# Fitting a nanobody to a Butyrivibrio ATPase

The chemical problem at this site is how to cover an uneven stretch of aliphatic and aromatic side chains, spread over helices, strands and loops, with charged residues close by. The target is an ATPase from an unclassified Butyrivibrio, possibly just one domain of it, and the binder is a 122-residue nanobody. All structures here are models, and the effects on binding are estimates that no experiment has tested.

Target sequence: MTDYFYTRKEQLEKLLSKYEFEACKLPDGTLAIYNNGARCYHHTKTKEGKSTRSYIPKENYDLVRKLARKTLLLDNIRDAKNELAAIKAYLKVRKKCRYNDILSKNSPYLQFLSPQFAWLDDDGYESNPNHPEALIIKAPKGQFVRSKSEAIIAYALFENHLSYQYEAKQIIDNIIVYPDFSIRHPGNGKTYIWEHFGLADQITYQNSMTSKIRNYINAGYVPGDNLILTFETKDCPLDISYVHTLIQYHFGPFENRI

Starting nanobody: EVQLLESGGGEVQPGGSLRLSCAASGFTLRPVMMSWYRQAPGKQREWVSVIYPGGFTLYAESVKGRFTISRDNAKNTLYLQMSSLRAEDTAVYYCTSIGPPATGGGRAGLYWGQGTLVTVKP

Backbone model:
């Protein structure tokens, strides 16, 4: 994913700055080790560029430790530089948004493509105003969600190129609801609802959960069809492969879509 | 191959009871969502009840309080206990499951049984 590579690039740049600063504090020269550590030498160059070698006696092994640490640090710097160069090359070659330009929200091509490419708005919709402090888990599209399970579902929807809104306001039979996900079905253009219930075995939560589900059913949503429900309990956590099974069932096939 | 085989249908008087069974085979792993649907003659198929992984159950309003869905994971069998039956409950009842790809690599999908007829006499 592109977000991973941008994040990793920033991490490596910070790491290199730290490592290079630490390396500046360590002695010049390199460590040469002979006879499995019985003899250690300090290799340096004179100002004239000649290589010199000085035996390091045991009472001076603080120098050996510093030189060994520097060797490790320089190896880590080389590895980080190699990874950073590979990431920069990847990002340069992979032009951002090129294959997304045709499918972008305001693309003039969307009017001539199949309805499955019609997007729900990614921003500017009213969302659940309650408990904004609980929006702490990173999700796609620069959004935050309330649980790791919601993030798993969001990433699965995003990776399958499904148009969705997190906690978008819906009015269903004159009742305001904020489904976890409202999803544009690519085959029929209808909005599907996915609700995840992370505390389904707690008695105090069950009444709220049941009431919400009843509102959807009374409005004509059908569990296992246009109402996708997932439940977590202490003994039955969310299964990632089940999330993919549900996506494939409800929204597949994805083959032959451009 | 995933197969769902319903049984337990038959004729019953109004107010009577029946228990439907659905034996599942060809599932290789985990508990999945399983449902009952029904289709009366000349009508569209309608959802009746569902049981989710972890045991949570839901019912259509028309059957709530009269029907009970359950599952025996050891026997890999889904049940529908029907009581206080009415003439409008007359339908072919179908067991369904959303499950992983079939053995040999297929798509994940909704699997259906062939149905069992329930007739509630007028």
């Amino acid at each position: 994913m592109t977000d991973y590579f941008y994040t990793r690039k920033e991490q490596l740049e910070k790491l290199l700055s730290k490592y290079e600063f630490e390396a500046c504090k360590l002695p010049d020269g390199t460590l040469a080790i002979y006879n499995n550590g019985a003899r250690c030498y300090h290799h340096t160059k004179t100002k004239e560029g000649k290589s010199t070698r000085s035996y390091i006696p045991k009472e001076n092994y603080d120098l050996v430790r510093k030189l060994a640490r520097k060797t490790l640090l320089l190896d880590n710097i080389r590895d980080a530089k190699n990874e950073l160069a590979a990431i920069k090359a990847y990002l340069k070659v992979r032009k951002k948004c090129r294959y997304n330009d045709i499918l972008s929200k305001n693309s003039p091509y969307l009017q001539f493509l199949s309805p499955q490419f019609a997007w729900l708005d990614d921003d500017g919709y009213e969302s659940n105003p309650n408990h904004p402090e609980a929006l702490i888990i990173k999700a796609p599209k620069g959004q935050f969600v309330r649980s790791k399970s919601e993030a798993i579902i969001a990433y699965a929807l995003f990776e399958n190129h499904l148009s969705y809104q997190y906690e978008a306001k819906q009015i269903i039979d004159n009742i305001i609801v904020y489904p976890d996900f409202s999803i544009r079905h690519p085959g029929n253009g209808k909005t599907y609802i996915w609700e995840h219930f992370g505390l389904a075995d707690q008695i105090t939560y069950q009444n709220s959960m049941t009431s919400k589900i009843r509102n959807y059913i009374n409005a004509g949503y059908v569990p296992g069809d246009n109402l996708i429900l997932t439940f977590e309990t202490k003994d039955c956590p969310l299964d990632i492969s089940y999330v993919h099974t549900l996506i494939q069932y409800h929204f597949g096939p994805f083959e032959n879509r451009i | 191959e995933v197969q769902l085989l319903e049984s337990g249908g038959g004729e019953v008087q109004p107010g009577g009871s029946l228990r439907l069974s659905c034996a599942a085979s060809g599932f290789t792993l985990r508990p999945v969502m399983m449902s009952w649907y029904r289709q009366a003659p000349g009508k569209q198929r309608e959802w009746v009840s569902v049981i989710y992984p972890g045991g949570f159950t839901l019912y259509a309003e028309s059957v709530k309080g009269r029907f009970t869905i359950s599952r025996d994971n050891a026997k890999n069998t889904l049940y529908l206990q029907m009581s206080s039956l009415r003439a409008e409950d007359t339908a072919v009842y179908y067991c369904t499951s959303i499950g992983p790809p079939a053995t040999g690599g297929g798509r994940a999908g909704l699997y259906w049984g062939q149905g069992t007829l329930v007739t509630v006499k007028p």

Numbering runs sequentially along each chain, without an antibody scheme. Each design is compared with the parent sequence, meaning the best so far, and scoring above it means better predicted binding.

## Design 1: Leu58→Ser

Leu58, in the binder's CDR2, rests against target Ile213 and Pro223. With serine there, the design scores far below the parent sequence, so leucine stays.

The model settles on no reliable binding arrangement. A small polar side chain probably leaves too much of this nonpolar patch uncovered.

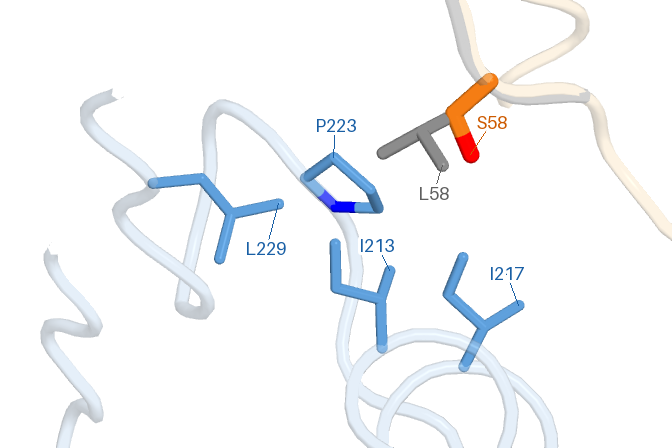
Leu58→Ser laid onto the earlier pose, with the old side chain in gray, the new one in orange and target Ile213, Ile217, Pro223 and Leu229 in blue. The close-ups each come from a single predicted structure, whose polar contacts are dashed; a bond that most other predictions lack is treated as absent in the text.

## Design 2: Gly99→Val

Gly99 in CDR3 only grazes target Thr245. The valine version scores above the parent sequence and replaces it.

Valine also just grazes Thr245, but the nanobody shifts. Binder Val32 now meets target Tyr242, and binder Met33 and Ile98 make backbone hydrogen bonds to that tyrosine. Binder Pro53 leaves Tyr242, and binder Arg30 loses its salt bridge to target Asp239. The benefit looks indirect, perhaps because valine restricts a flexible loop.

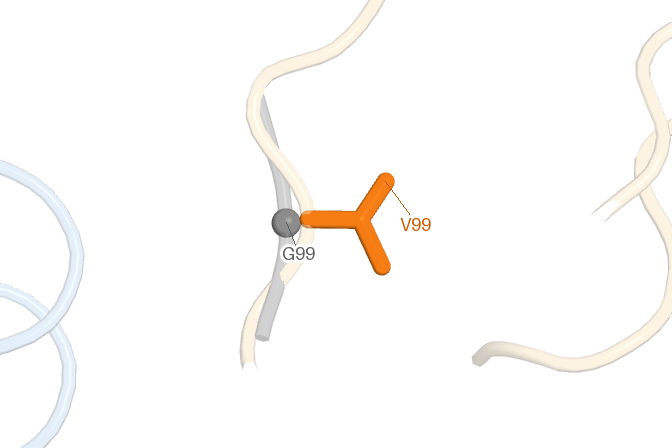
Gly99→Val, with the old binder laid onto the new pose and no target residue near enough to draw.

## Design 3: Leu110→Tyr

Leu110 in CDR3 lies against target Tyr249. This design scores below the parent sequence and is dropped.

The new ring still reaches Tyr249, but the pose moves. Binder Val32 and Ile98 lose their links to target Tyr242, and binder Pro100 comes off target Thr245. Making room for the larger side chain may pull these residues out of place.

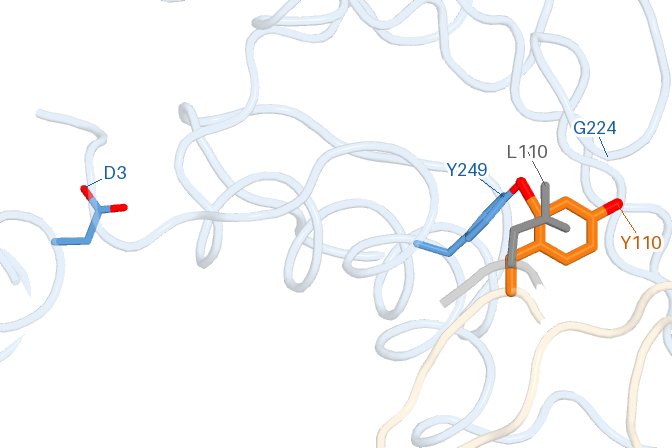
Leu110→Tyr with target Asp3, Gly224 and Tyr249.

## Design 4: Tyr52→Asp

Tyr52 in CDR2 covers the target's strand residues Leu229 and Phe231. Aspartate scores far below the parent sequence, which keeps its tyrosine.

Asp52 touches only Phe231. The shifted binder gains contacts elsewhere, including through framework Tyr37 and Trp47, but its Val32 and Met33 let go of target Tyr242, and Met33 also leaves target Gly224. Placing a carboxylate against nonpolar residues likely costs hydration with little in return.

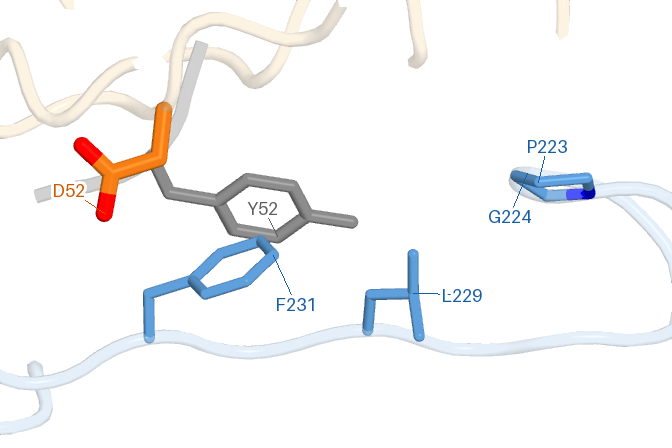
Tyr52→Asp with target Pro223, Gly224, Leu229 and Phe231.

## Design 5: Pro101→Thr

Pro101 in CDR3 makes glancing contact with target Thr245. The swap scores below the parent sequence and is left behind.

Threonine has no lasting contact with the target. Since so little direct contact is lost, proline's value may lie in holding the loop's shape.

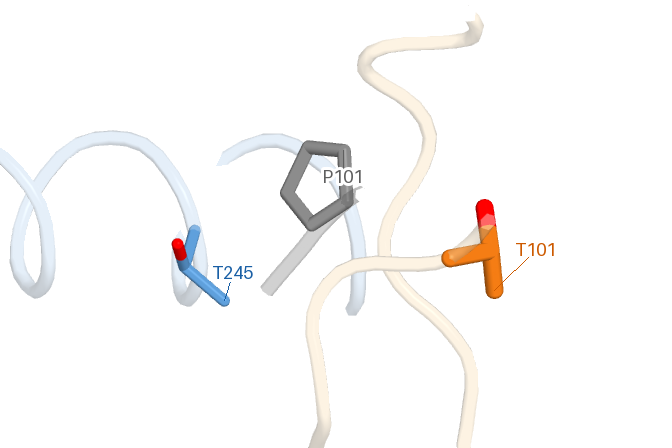
Pro101→Thr beside target Thr245.

## Design 6: Gly54→Ala

Gly54 in CDR2 brushes Cys236 in a target loop. Alanine scores above the parent sequence and is carried forward with Val99.

Ala54 now sits against Cys236, with no other contacts changing. The simplest reading is that the added methyl group fills a small gap without disturbing its neighbors.

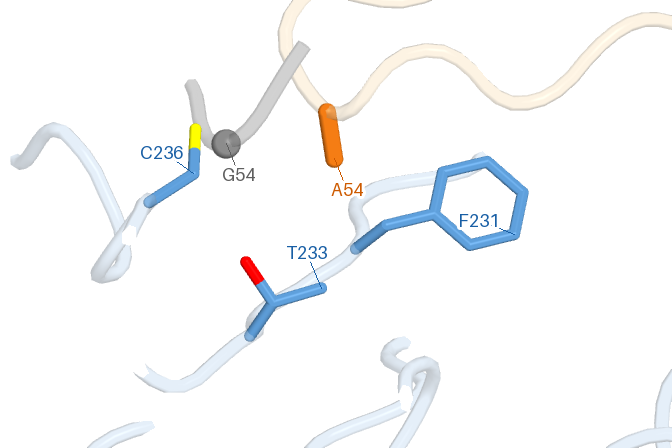
Gly54→Ala with target Phe231, Thr233 and Cys236.

## Design 7: Gly105→Arg

Gly105 in CDR3 has no consistent partner on the target. With arginine, the design scores below the parent sequence, and glycine remains.

Arginine finds no partner either. Binder Met33 stops packing against target Tyr242, but the contacts give no clear explanation. The loop may need glycine's backbone freedom.

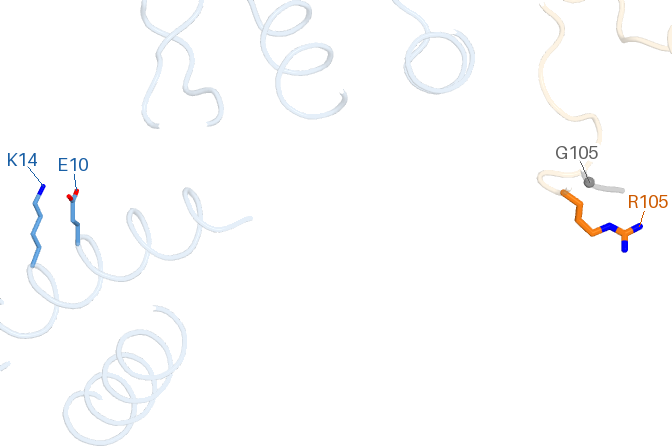
Gly105→Arg with target Glu10 and Lys14.

## Design 8: Leu58→Tyr

In the current parent sequence, CDR2's Leu58 touches target Ile213, Ile217 and Pro223. Tyrosine scores about level with it, so leucine is retained.

The ring keeps both isoleucines, while binder Val50 takes over Pro223. Binder Met33 and Ala54 lose their packing against target Tyr242 and Cys236, respectively. Taken with the serine result, this suggests that position 58 needs nonpolar bulk but accepts different shapes.

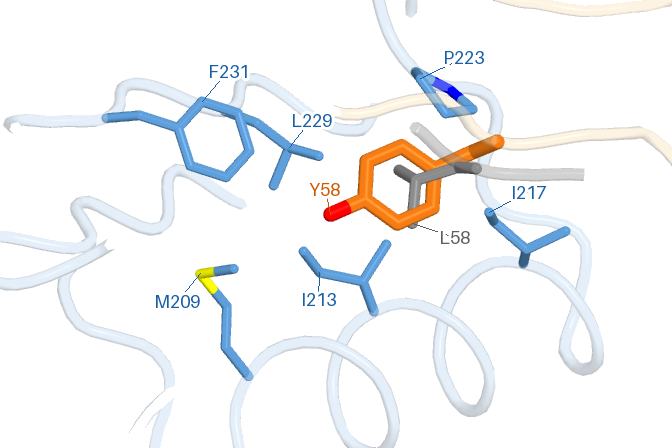
Leu58→Tyr with target Met209, Ile213, Ile217, Pro223, Leu229 and Phe231.

## Design 9: Ile98→Val

Ile98 in CDR3 nestles against target Leu246 and Tyr249 and makes a backbone hydrogen bond to Tyr242. Trimming it to valine gives a design that scores far below the parent sequence and is discarded.

Val98 keeps Tyr249 but loses Leu246 and the hydrogen bond. Binder Met33 and Pro100 also disengage from Tyr242. Isoleucine's extra carbon appears to help seat the binder on this helix.

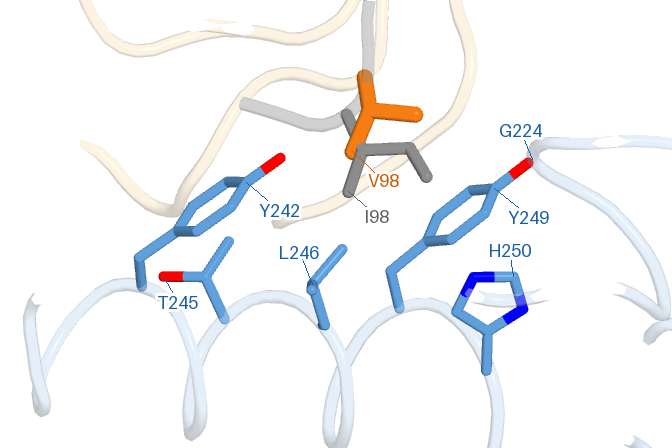
Ile98→Val with target Gly224, Tyr242, Thr245, Leu246, Tyr249 and His250.

## Design 10: Tyr52→Met

Here the CDR2 tyrosine that spans target Leu229 and Phe231 becomes methionine. The result scores far below the parent sequence, and Tyr52 stays.

No dependable pose emerges, so there are no new contacts to read. Because methionine is nonpolar, charge cannot account for both results at this position. The broad, rigid ring, which both replacements lack, is probably what matters.

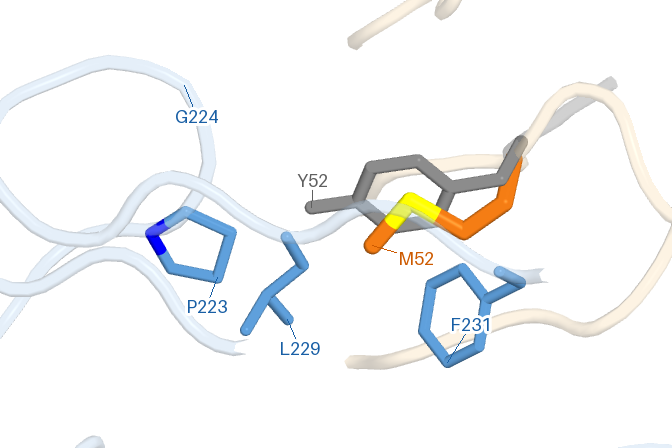
Tyr52→Met laid onto the earlier pose, with target Pro223, Gly224, Leu229 and Phe231.

## Design 11: Gly105→Phe

Gly105, still without a stable target contact in CDR3, is swapped for phenylalanine. This scores below the parent sequence and is not kept.

The ring reaches target Met1 and Phe5, but binder Met33 and Ile98 lose their backbone hydrogen bonds to target Tyr242, and Met33 its packing there. With both arginine and phenylalanine doing worse, bulk or lost flexibility seems the likelier cause than any particular chemistry.

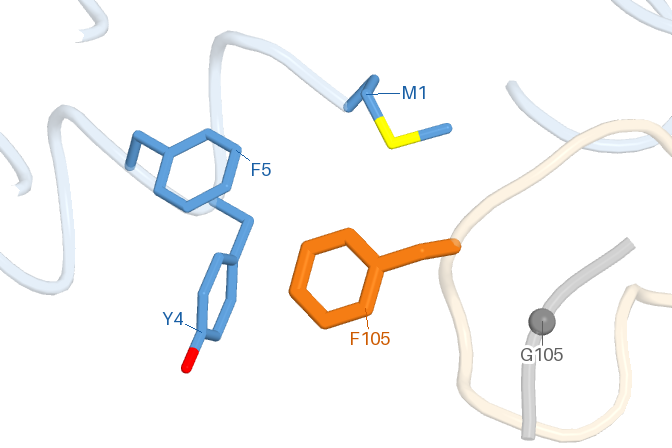
Gly105→Phe, with the old binder laid onto the new pose beside target Met1, Tyr4 and Phe5.

## Design 12: Met33→Arg

Met33 in CDR1 contacts target Gly224 and Tyr242, with a backbone hydrogen bond to the latter. Arginine scores far below the parent sequence, so methionine remains.

Arg33 stays against Gly224 and hydrogen bonds to its backbone, but gives up Tyr242. Binder Pro53 picks up that tyrosine while binder Val32 and Ile98 lose it, and Ile98 also leaves target Leu246. A long, charged side chain plausibly disrupts this nonpolar cluster more than the new bond can repay.

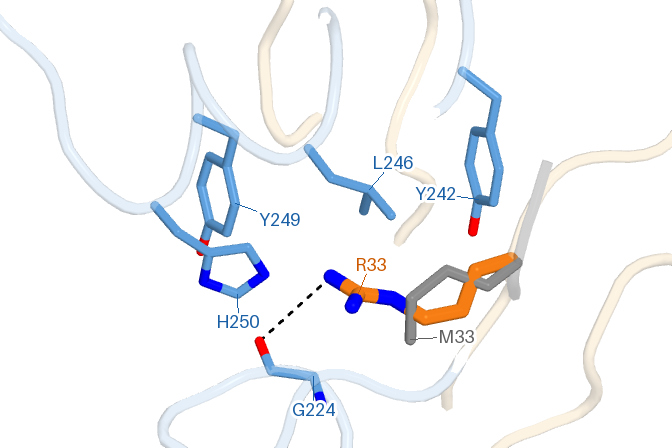
Met33→Arg with target Gly224, Tyr242, Leu246, Tyr249 and His250.

## Design 13: Pro31→Lys

Pro31 in CDR1 skims target Asp239 and Tyr242. The lysine design scores above the parent sequence and takes its place, adding Lys31 to Ala54 and Val99.

Lysine only brushes Tyr242 and forms no salt bridge, while binder Met33 loses its packing against that tyrosine. The contacts do not explain the gain. A more relaxed backbone or a loose attraction to Asp239 is possible.

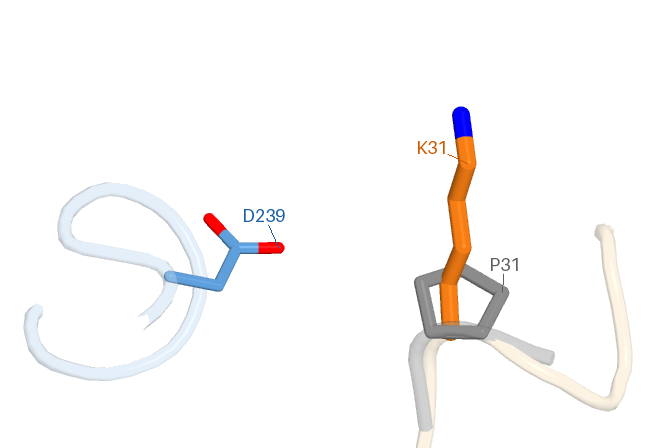
Pro31→Lys near target Asp239.

## Design 14: Val32→Phe

Val32 in CDR1 leans on target Tyr242. Enlarged to phenylalanine, it scores below the parent sequence, and the swap is dropped.

Phe32 still meets Tyr242 but adds no new partner, and binder Phe56 loses target Thr233. The extra volume may nudge CDR2 out of position.

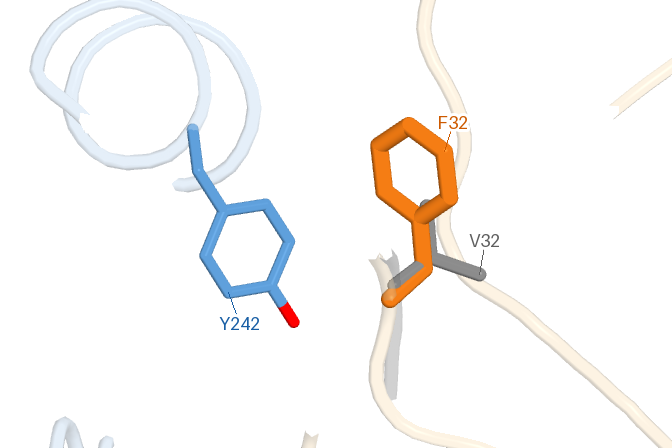
Val32→Phe beside target Tyr242.

## Design 15: Ile98→Val

This CDR3 swap now comes in a background containing Lys31. Ile98 still touches target Leu246 and Tyr249 and has its backbone bond to Tyr242. Valine scores below the parent sequence, a smaller drop than before, and isoleucine stays.

This time the hydrogen bond and the surrounding contacts survive, and only Leu246 is lost. Both valine designs share that loss, which suggests that reaching Leu246 matters in itself.

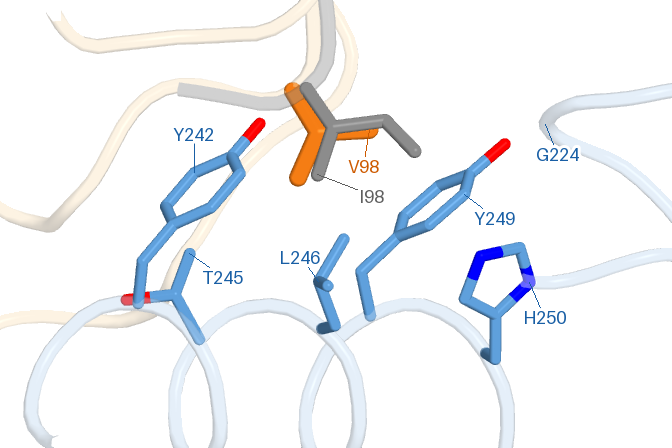
Ile98→Val among target Gly224, Tyr242, Thr245, Leu246, Tyr249 and His250.

## Design 16: Lys31→Thr

Lys31 in CDR1 has only a light contact with target Tyr242. Threonine scores about the same as the parent sequence, which retains lysine.

Thr31 grazes target Asp239 and Tyr242, much as proline does in the earlier designs. Since a neutral residue serves about as well, the gain at this position more likely comes from removing proline than from adding charge.

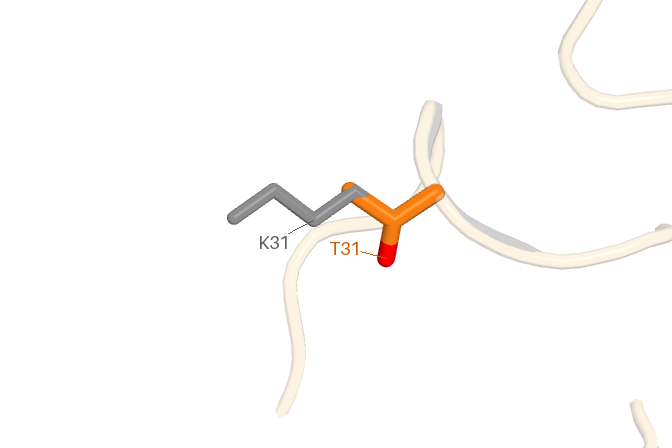
Lys31→Thr, with no target residue close enough to show.

## Design 17: Arg30→Gly

Arg30 in CDR1, originally paired with target Asp239, has no persistent target contact in the parent sequence. With glycine, the design scores essentially level, and the swap is not adopted.

Glycine makes no lasting contact either, so the side chain here seems to contribute little in this pose.

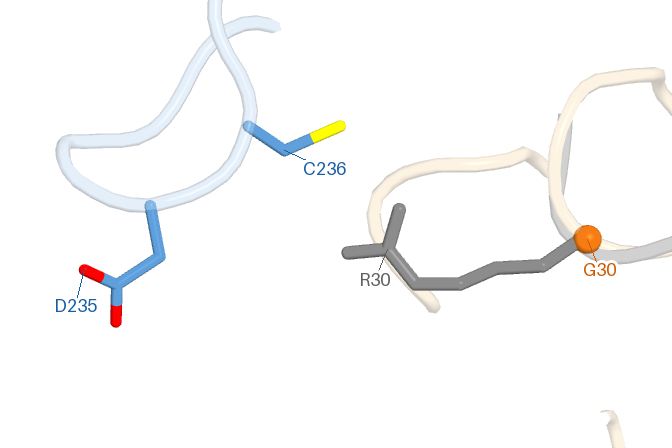
Arg30→Gly with target Asp235 and Cys236.

## The resulting nanobody: Pro31→Lys + Gly54→Ala + Gly99→Val

Design 13 is the best overall. It scores far above the starting nanobody, and its interface is predicted with confidence.

Final sequence: EVQLLESGGGEVQPGGSLRLSCAASGFTLRKVMMSWYRQAPGKQREWVSVIYPAGFTLYAESVKGRFTISRDNAKNTLYLQMSSLRAEDTAVYYCTSIVPPATGGGRAGLYWGQGTLVTVKP

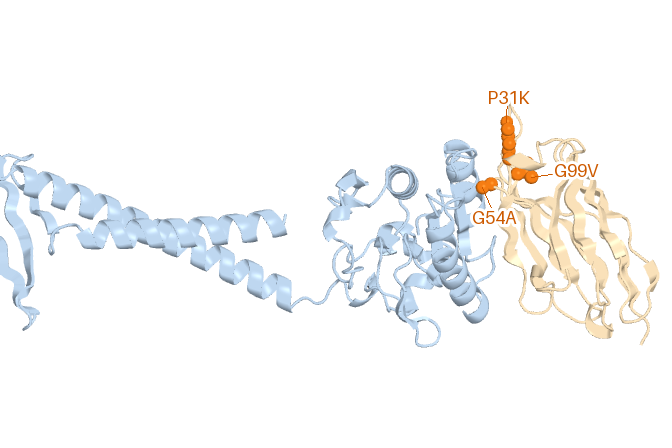
The whole final complex, with the target in pale blue, the binder in pale orange and the side chains from Pro31→Lys + Gly54→Ala + Gly99→Val as orange spheres.

## What this target wants from a binder

The predictions favor closely fitted, mostly nonpolar side chains. In CDR2, that means a tyrosine ring at 52 over target Leu229 and Phe231, leucine or tyrosine at 58 against target Ile213 and Ile217, and alanine at 54 beside target Cys236. Binder Trp47 covers target Ile217, Val222 and Pro223, while binder Phe56 covers target Ala200, Met209, Phe231 and Thr233, although no swap tests either position.

Along the helix bearing target Tyr242, the models favor binder Val32 and Pro100 against that tyrosine, with backbone hydrogen bonds to it from Met33 and Ile98. Position 98 needs enough length to reach target Leu246, and leucine suits binder position 110 against target Tyr249. Loop residues with little direct contact also count: the preferred binder has valine at 99, proline at 101, glycine at 105, and lysine or threonine at 31.

For predicted binding, avoid charge at 33, loss of the ring at 52, a small polar residue at 58, a shorter side chain at 98, and extra bulk at 32, 105 or 110. A new contact is unlikely to help if it comes at the expense of the hydrogen bonds to target Tyr242.